Designing a helical minibinder against the fructose phosphotransferase protein of Salmonella

The target is protein-N(pi)-phosphohistidine--D-fructose phosphotransferase from Salmonella enterica, possibly a single domain of it. It belongs to a bacterial system that takes up fructose and phosphorylates it on the way in. Every structure and every binding result below comes from computation; none was measured in an experiment.

Target sequence: MTKKIVAVTACPTGVAHTFMAAEALEIEARKRGDWIKVETRGSVGAKNTLTAEEIAQADVVIIAADIELDLSGFVGKRLYRTSTGAALKKSAQEMDNAFNSAEVYQGKCRALFFSW

The site lies mostly on target helices. One part runs from loop residue G14 through V15, A16, H17, F19 and M20, and is largely nonpolar apart from H17. Next to it, E23 and E26 supply negative charge, with A24 and I27 between and beside them and the positive R30 further along. L88 and K89 form a separate edge, one residue greasy and the other positively charged.

The binder is a minibinder of 67 residues that uses two of its helices, helix 1 and helix 3, to cover this site.

Starting binder sequence: SDDDEDEFLEEIAEAAEKIKKNGGSKKDFEKAFEKIVEKFEKDGFSDIFDEYAEIFYRFADRFFDDD

Backbone model:
């Protein structure tokens, strides 16, 4: 059964790491016969931006980032966090971990806001 | 060995960024890539690039994409 994956890659110091991590995830998903779209985020903005529909249809979200990102669009999705380095070096392992261990993302500020 | 793998990946990334910053082409990167590969092969880590070859080929196409 084809899985649908959306991912975001981001690195604070270099666009190269961001793109390499993205390619690693794309190659791994294709080896599995899965669908993937990877958004890359950098200092001048995002490329290959995920749409709300793509996010809604995704079976898992993979965040391969070395910086804090705005993840508000992923509230309610199963989300797995890793680094660009891990995504690049261990894409198969990280993708397995994503499907096995992703947790529903609740949003960062929502719990704090309501607990007052 | 993780240190050597990390060093290799960092050298590739630094070369790509430096070449792009200086207005270099995909061909300039390919030359730098070959030299970095030779450096690490002589250190006995030849398997590193079998793992990464497709990733780097696709990365270079996208990173140095000119019309």
């Amino acid at each position: 059964m084809t899985k649908k994956i959306v991912a975001v890659t981001a690195c604070p110091t270099g666009v190269a790491h961001t793109f390499m991590a993205a390619e690693a995830l794309e190659i791994e998903a294709r080896k599995r016969g899965d669908w993937i779209k990877v958004e890359t985020r950098g200092s001048v903005g995002a490329k290959n931006t995920l749409t709300a529909e793509e996010i809604a249809q995704a079976d898992v979200v993979i965040i391969a980032a070395d910086i804090e990102l705005d993840l508000s669009g992923f509230v309610g999705k199963r989300l797995y966090r890793t680094s660009t380095g891990a995504a690049l070096k261990k894409s198969a392992q990280e993708m397995d971990n994503a499907f096995n261990s992703a947790e529903v993302y609740q949003g960062k500020c929502r719990a704090l806001f309501f607990s007052w | 060995s993780d240190d050597d793998e990390d060093e290799f990946l960092e050298e590739i990334a630094e070369a790509a960024e430096k070449i792009k910053k200086n207005g270099g082409s995909k061909k300039d990167f390919e030359k730098a890539f070959e030299k970095i590969v030779e450096k690490f092969e002589k250190d006995g880590f030849s398997d590193i690039f079998d793992e990464y070859a497709e990733i780097f080929y696709r990365f270079a196409d996208r990173f140095f994409d000119d019309d």

In the starting model, helix 1 of the binder places D6 in a salt bridge with target K89, L9 against L88 and K89, E10 in a hydrogen bond with H17, and E17 beside G14 and A16, where it also bonds to the backbone of V15 and A16. From helix 3, F59 and F63 cover the nonpolar patch around F19, while R58 and R62 pair with E23 and E26. This is the first working design, and each later design is compared with the best one so far.

Is I55T + R62K, two mutations on binder helix 3, likely to be harmful to binding? No, the pair is likely beneficial: the design is predicted to be better and becomes the working design. I55 touches target A24, I27 and L88, whereas T55 keeps only A24. K62 holds the salt bridges to E23 and E26 that R62 made, still rests on F19, and adds contact with E23. Elsewhere, binder I12 gains contact with M20. Lysine preserves the positive charge that the two acids call for, but the contacts do not explain why losing part of the I55 contact should be tolerated.

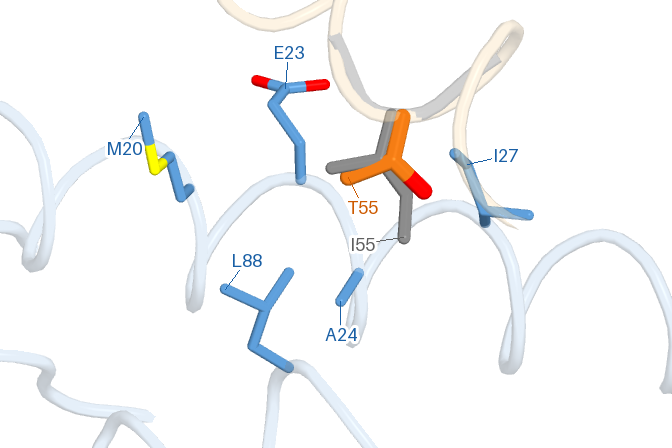
Close-up of the I55T mutation, with the old side chain in gray, the new one in orange and target residues M20, E23, A24, I27 and L88 in blue. Dashes in these pictures mark polar contacts in a single prediction; the text goes by what most predictions agree on, which may be fewer bonds.

Answer with up, down or flat: how does L9F + E10A + I12L + K62E, with three mutations on helix 1 and one on helix 3, affect binding? Down, and by a large predicted margin, so the working design stays. F9 still covers target L88 and K89, as L9 did. A10 loses the hydrogen bond to H17, L12 has only slight contact with M20, and E62 sits near E23 in place of a lysine that paired with it. Putting a negative charge beside target acids probably contributes, though four mutations came together and their shares cannot be separated.

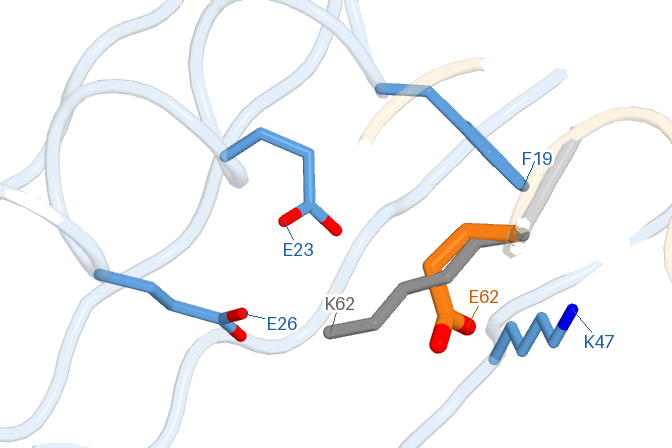
Close-up of the K62E mutation with target residues F19, E23, E26 and K47.

Is the E10D + Y52H variant, one mutation on each contacting helix, a stronger binder than the working design? No, it is predicted to be weaker, and the working design is kept. D10 retains the hydrogen bond to target H17. Y52 rests on L88, while H52 moves to the neighboring K89, and binder I12 loses M20. Histidine is smaller and more polar than tyrosine, which may suit greasy L88 less well, but the design does not isolate that change.

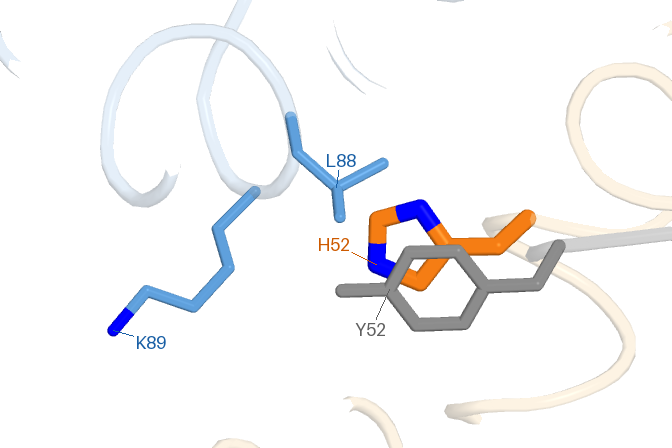
Close-up of the Y52H mutation with target residues L88 and K89.

Compare the E17D + Y52H + K62R + D66G variant with the working design: which is predicted to bind the target more tightly? The working design does; the variant is predicted to be worse and is not carried forward. On helix 1, D17 keeps every contact E17 had with target G14, V15 and A16. On helix 3, R62 likewise keeps F19, E23 and E26. Residue 66 is in a loop and has no steady contact either way. The visible change is again H52 leaving L88 for K89, so the lost tyrosine is a reasonable suspect, though not a proven one.

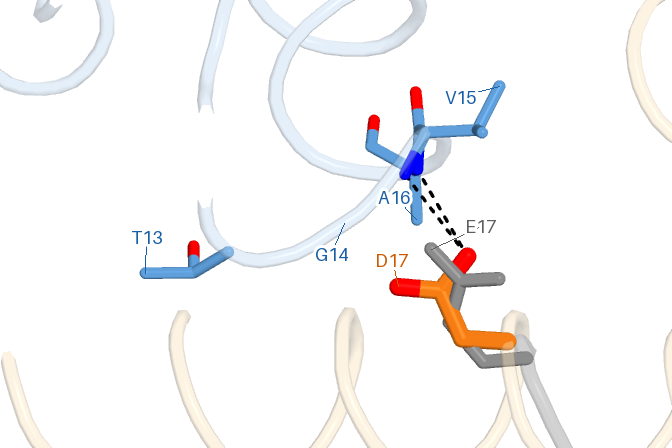
Close-up of the E17D mutation with target residues T13, G14, V15 and A16.

Is D6F + L9F + E10D + K62I, mostly on helix 1 with position 62 on helix 3, likely to be harmful to binding? Yes, likely very harmful, and the working design stands. F6 still touches target K89 but cannot form D6's salt bridge. I62 still touches F19 and E23 but gives up the salt bridges to E23 and E26. F9 and D10 keep the contacts of the residues they replace, while binder E5 loses K89 and Y52 loses L88. Trading charged partners for nonpolar side chains beside charged target residues is a likely part of the cost.

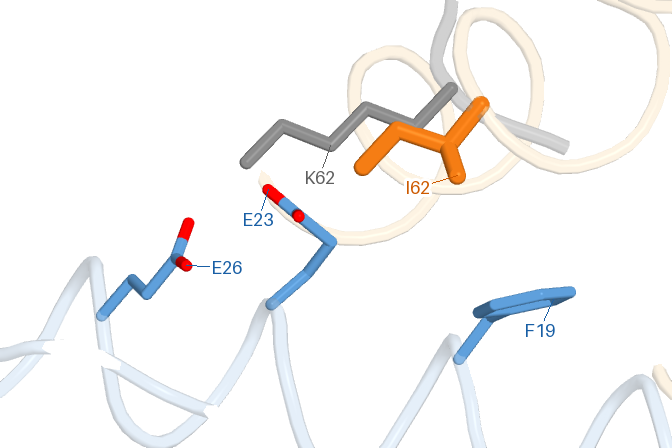
Close-up of the K62I mutation with target residues F19, E23 and E26.

Answer with up, down or flat: how does E5I + A13K + E54D + F63V, two mutations on each of the contacting helices, affect binding? Down, with a far worse prediction, so nothing changes in the working design. There, E5 touches target K89, A13 nestles against H17 and M20, E54 touches I27, and F63 covers V15, A16 and F19. For the variant, the model does not settle on a trustworthy arrangement, so its new contacts cannot be read. Lysine is much larger than alanine and carries a charge, which may be hard to fit at position 13.

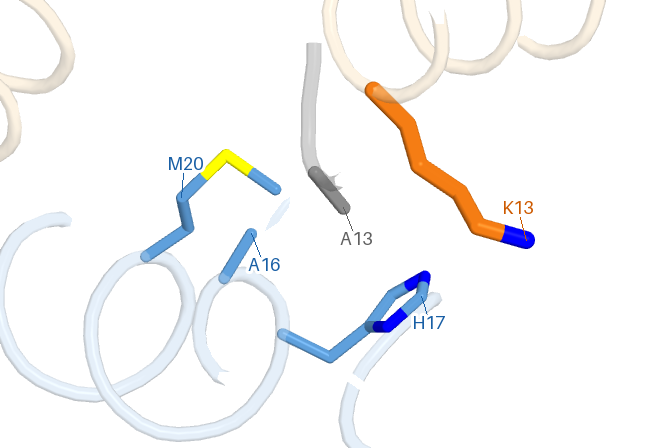
Close-up of the A13K mutation with target residues A16, H17 and M20.

Is the E5M + A13Y + E17R + F63K variant, with three mutations on helix 1 and one on helix 3, a stronger binder than the working design? No, it is predicted to be far weaker, and the working design remains. Again the model offers no reliable placement. What is at stake is clear from the working design: A13 against target H17 and M20, E17 bonded to the backbone of V15 and A16, and F63 on V15, A16 and F19. Replacing F63 with a charged lysine removes a large aromatic surface from a nonpolar patch, a plausible contributor among four.

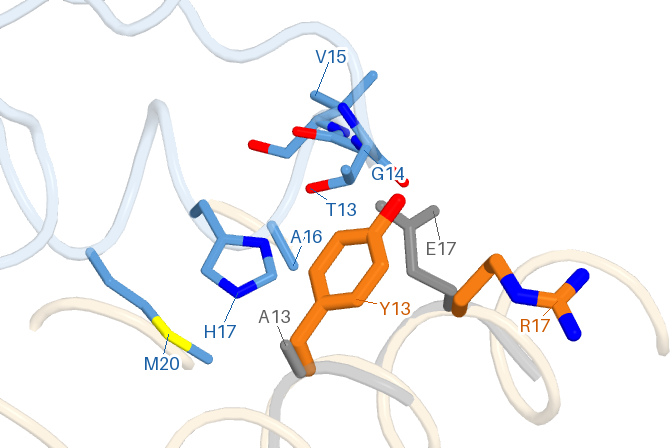
Close-up of the A13Y and E17R mutations, laid onto the earlier design's pose, with target residues T13, G14, V15, A16, H17 and M20.

Compare the E5R + L9Q + E10K + I12V variant, all on helix 1, with the working design: which is predicted to bind more tightly? The working design does, by a wide margin, and it is retained. R5 still touches target K89, but Q9 keeps L88 and drops K89, K10 loses the hydrogen bond to H17, and V12 has little left of I12's contact with M20. Binder Y52 and K62 also lose L88 and F19. R5 brings positive charge to positive K89, which is likely unfavorable, but the damage is spread too widely to assign.

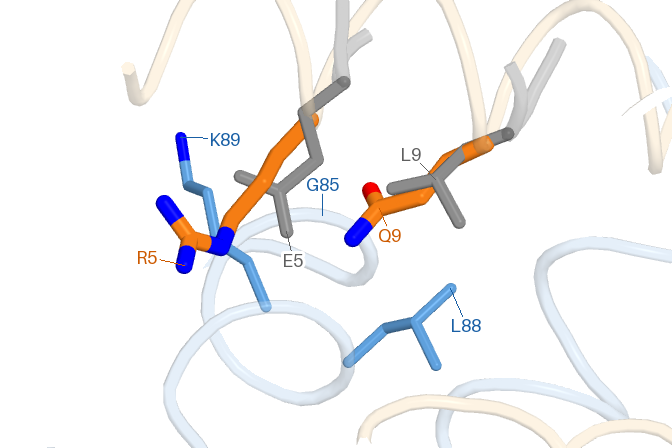
Close-up of the L9Q and E5R mutations with target residues G85, L88 and K89.

Is E5K + E10Y + E54K + F63P, split evenly between helix 1 and helix 3, likely to be harmful to binding? Yes, likely very harmful, and the working design is unchanged. The variant has no dependable modelled pose, so only the original roles can be described: E5 at target K89, E10 bonded to H17, E54 at I27, and F63 over V15, A16 and F19. Proline fits poorly within a helix, so P63 may disturb helix 3 as well as remove the aromatic ring.

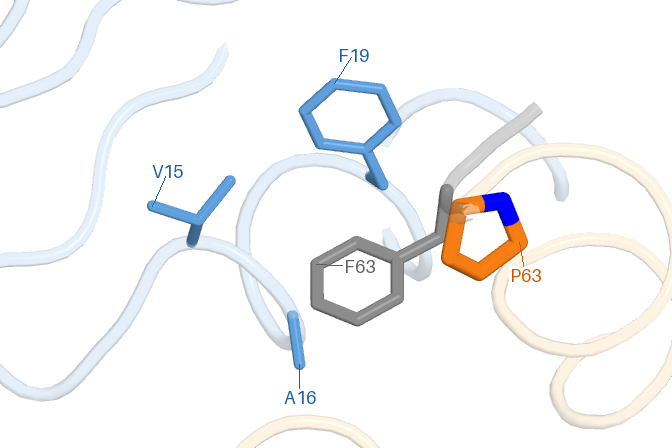
Close-up of the F63P mutation, laid onto the earlier design's pose, with target residues V15, A16 and F19.

Answer with up, down or flat: how does E17D + E51K, one mutation on helix 1 and one on helix 3, affect binding? Flat; the prediction is about the same, and the working design is not replaced. D17 keeps a hydrogen bond to the backbone of target A16 but loses its other contacts with G14, V15 and A16. K51, where E51 had no steady contact, now bonds to the backbone of K89. Binder K62 loses F19. One gain and several losses may roughly cancel.

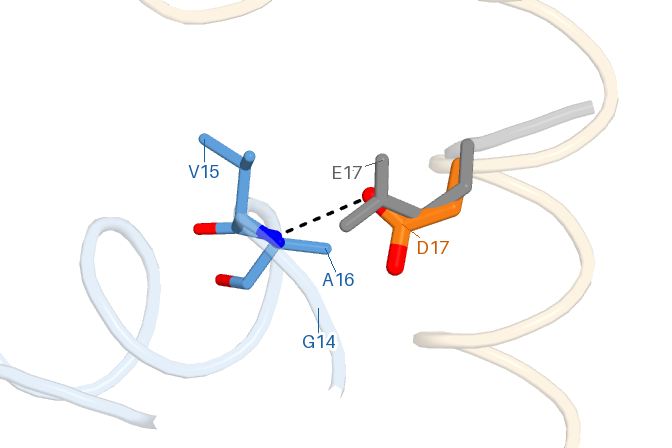
Close-up of the E17D mutation with target residues G14, V15 and A16.

Is the E5D + F63T variant, one mutation on helix 1 and one on helix 3, a stronger binder than the working design? No, it is predicted to be far weaker, and the working design holds. D5 has only marginal contact with target K89. T63 has only marginal contact with F19 and none with V15 or A16, all of which F63 covered. Binder A13 loses H17, and E17 loses G14 and its bond to the V15 backbone. Threonine is small and partly polar, so it probably cannot replace phenylalanine's nonpolar surface.

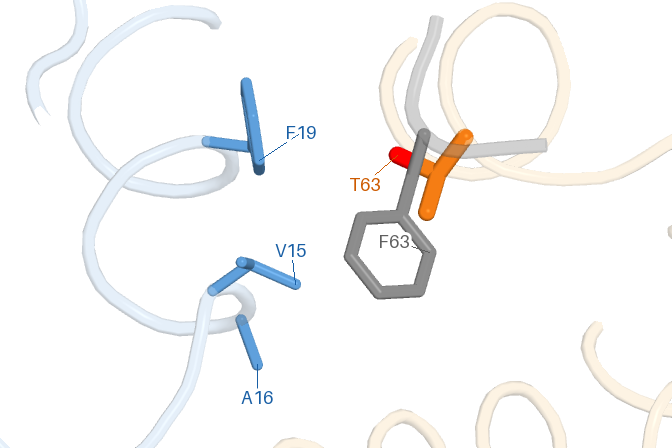
Close-up of the F63T mutation with target residues V15, A16 and F19.

Compare the I12G + E54F variant, mutated once on helix 1 and once on helix 3, with the working design: which is predicted to bind more tightly? The working design does, by a large margin, and it stays. F54 touches target I27 just as E54 did. G12 has no side chain with which to reach M20, so I12's contact disappears. That loss is the likelier problem, although the two mutations were not tested apart.

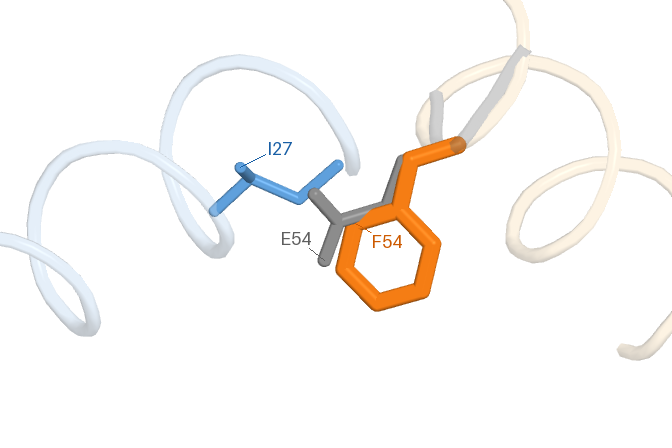
Close-up of the E54F mutation with target residue I27.

Is E17Q + F63L, one mutation on each contacting helix, likely to be harmful to binding? Yes, likely very harmful, so the working design is kept. Q17 retains contact with target A16 but loses G14 and the hydrogen bonds to the backbone of V15 and A16. L63 keeps V15 and F19 but loses A16. Binder I12, A13 and K62 also lose contacts, with M20, H17 and F19 respectively. Leucine is nonpolar but lacks an aromatic ring, so greasiness alone may not be enough at position 63.

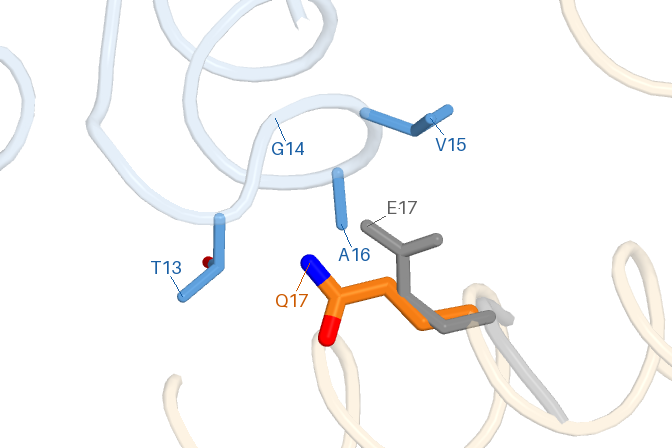
Close-up of the E17Q mutation with target residues T13, G14, V15 and A16.

Answer with up, down or flat: how does E17D + E51K + E54L + F56L, with one mutation on helix 1 and three on helix 3, affect binding? Up; the design is predicted to be better and becomes the new working design. D17 keeps all of E17's contacts with target G14, V15 and A16, and K51 bonds to the backbone of K89. L54 still touches I27, and L56 keeps M20 but drops L88. Binder Y52 gains K89, while E5 loses K89 and K62 loses E23. Since E17D + E51K alone came out flat, the gain points to E54L and F56L, together or singly; nonpolar leucine may suit I27 better than charged glutamate.

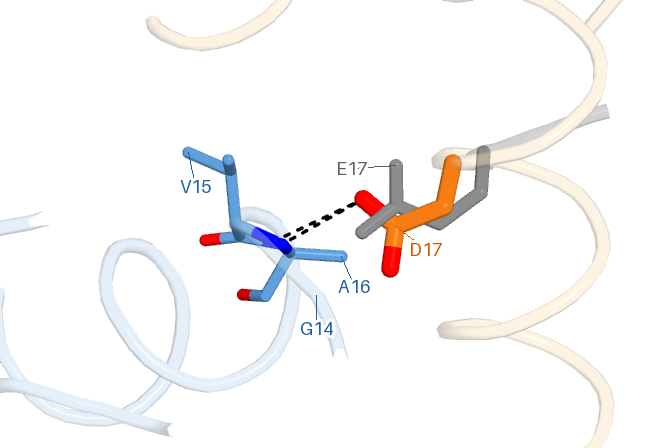
Close-up of the E17D mutation with target residues G14, V15 and A16.

Is the D6K + R58N variant, one mutation on helix 1 and one on helix 3, a stronger binder than the working design? No, it is predicted to be far weaker, and the working design is kept. K6 loses D6's salt bridge with target K89. N58 still touches E23 and I27 and forms a hydrogen bond to E23, but R58's salt bridges to E23 and E26 are gone. New contacts from binder E5, L9 and F59 do not make up for this in the prediction. Both mutations remove a favorable charge pairing, which probably explains much of the drop.

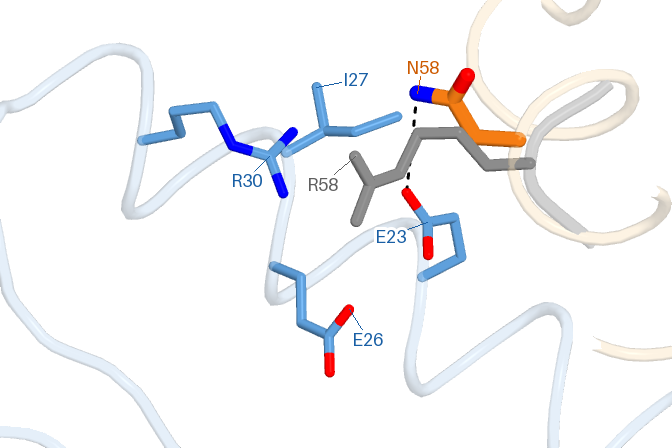
Close-up of the R58N mutation with target residues E23, E26, I27 and R30.

Compare the E5S + E10S + Y52F + F59Y variant, with two mutations on each contacting helix, with the working design: which is predicted to bind more tightly? The working design does, by a wide margin, and it remains in place. S5 touches target K89 as slightly as E5 did. S10 loses the hydrogen bond to H17, F52 keeps K89 but loses L88, and Y59 keeps A16, F19 and M20. Binder K51 also loses its bond to the K89 backbone. Small, uncharged serine is probably a poor substitute for E10, but the contacts do not single out one cause.

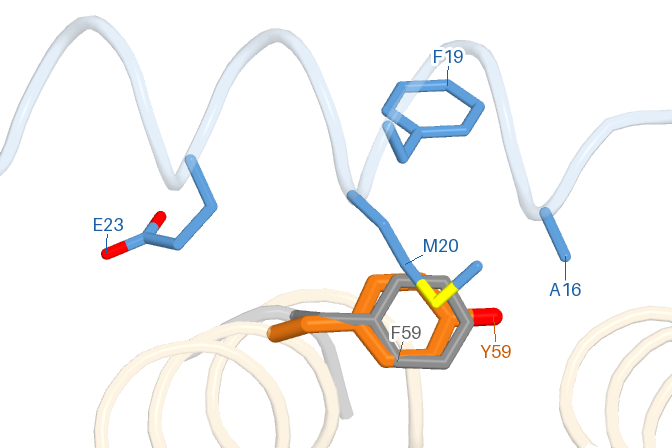
Close-up of the F59Y mutation with target residues A16, F19, M20 and E23.

The best design is therefore the one carrying I55T, R62K, E17D, E51K, E54L and F56L, predicted to be far better than the start.

Final binder sequence: SDDDEDEFLEEIAEAADKIKKNGGSKKDFEKAFEKIVEKFEKDGFSDIFDKYALTLYRFADKFFDDD

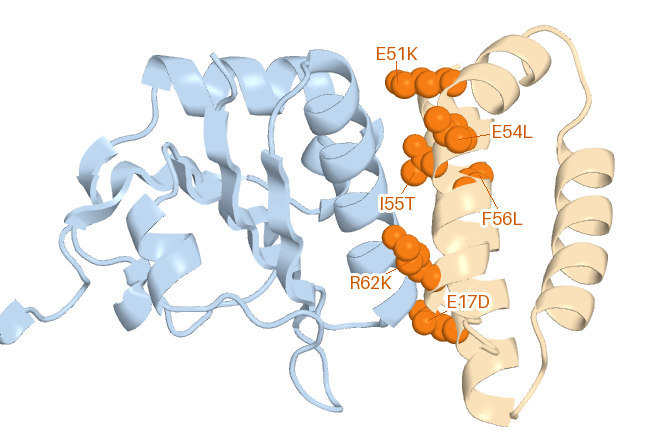
The whole final complex, with the target in pale blue, the binder in pale orange and the side chains that differ from the start shown as orange spheres.

What do the predictions favor against this target? First, a large aromatic residue at binder position 63, over target V15, A16 and F19. Valine, lysine, proline, threonine and leucine all appear there in far worse designs, though always with other mutations. F59 covers the same patch, and its one replacement, tyrosine, kept the contacts in a design that failed for unclear reasons.

Second, positive charge on helix 3 facing E23 and E26. R58 and K62 supply it; arginine or lysine at 62 makes the same salt bridges, while glutamate and isoleucine there, and asparagine at 58, accompany large predicted losses. On helix 1 the charge should be negative: D6 pairs with K89, E10 bonds to H17, and an acid at 17 reaches the backbone of V15 and A16. Aspartate works at 17 in the best design, whereas glutamine and arginine appear only in far worse ones.

Third, fitted nonpolar contacts: L9 at L88, I12 at M20, small A13 beside H17 and M20, and leucine at 54 and 56. Y52 is best left as tyrosine, since histidine appears in two weaker designs, though never alone. The contact of E5 with K89 seems dispensable, as the best design has lost it.

The things to avoid are reversed charges beside K89 or the E23 and E26 pair, bulky residues at 13, and loss of the ring at 63. Most mutations were tested in groups, so these remain predicted tendencies rather than settled rules.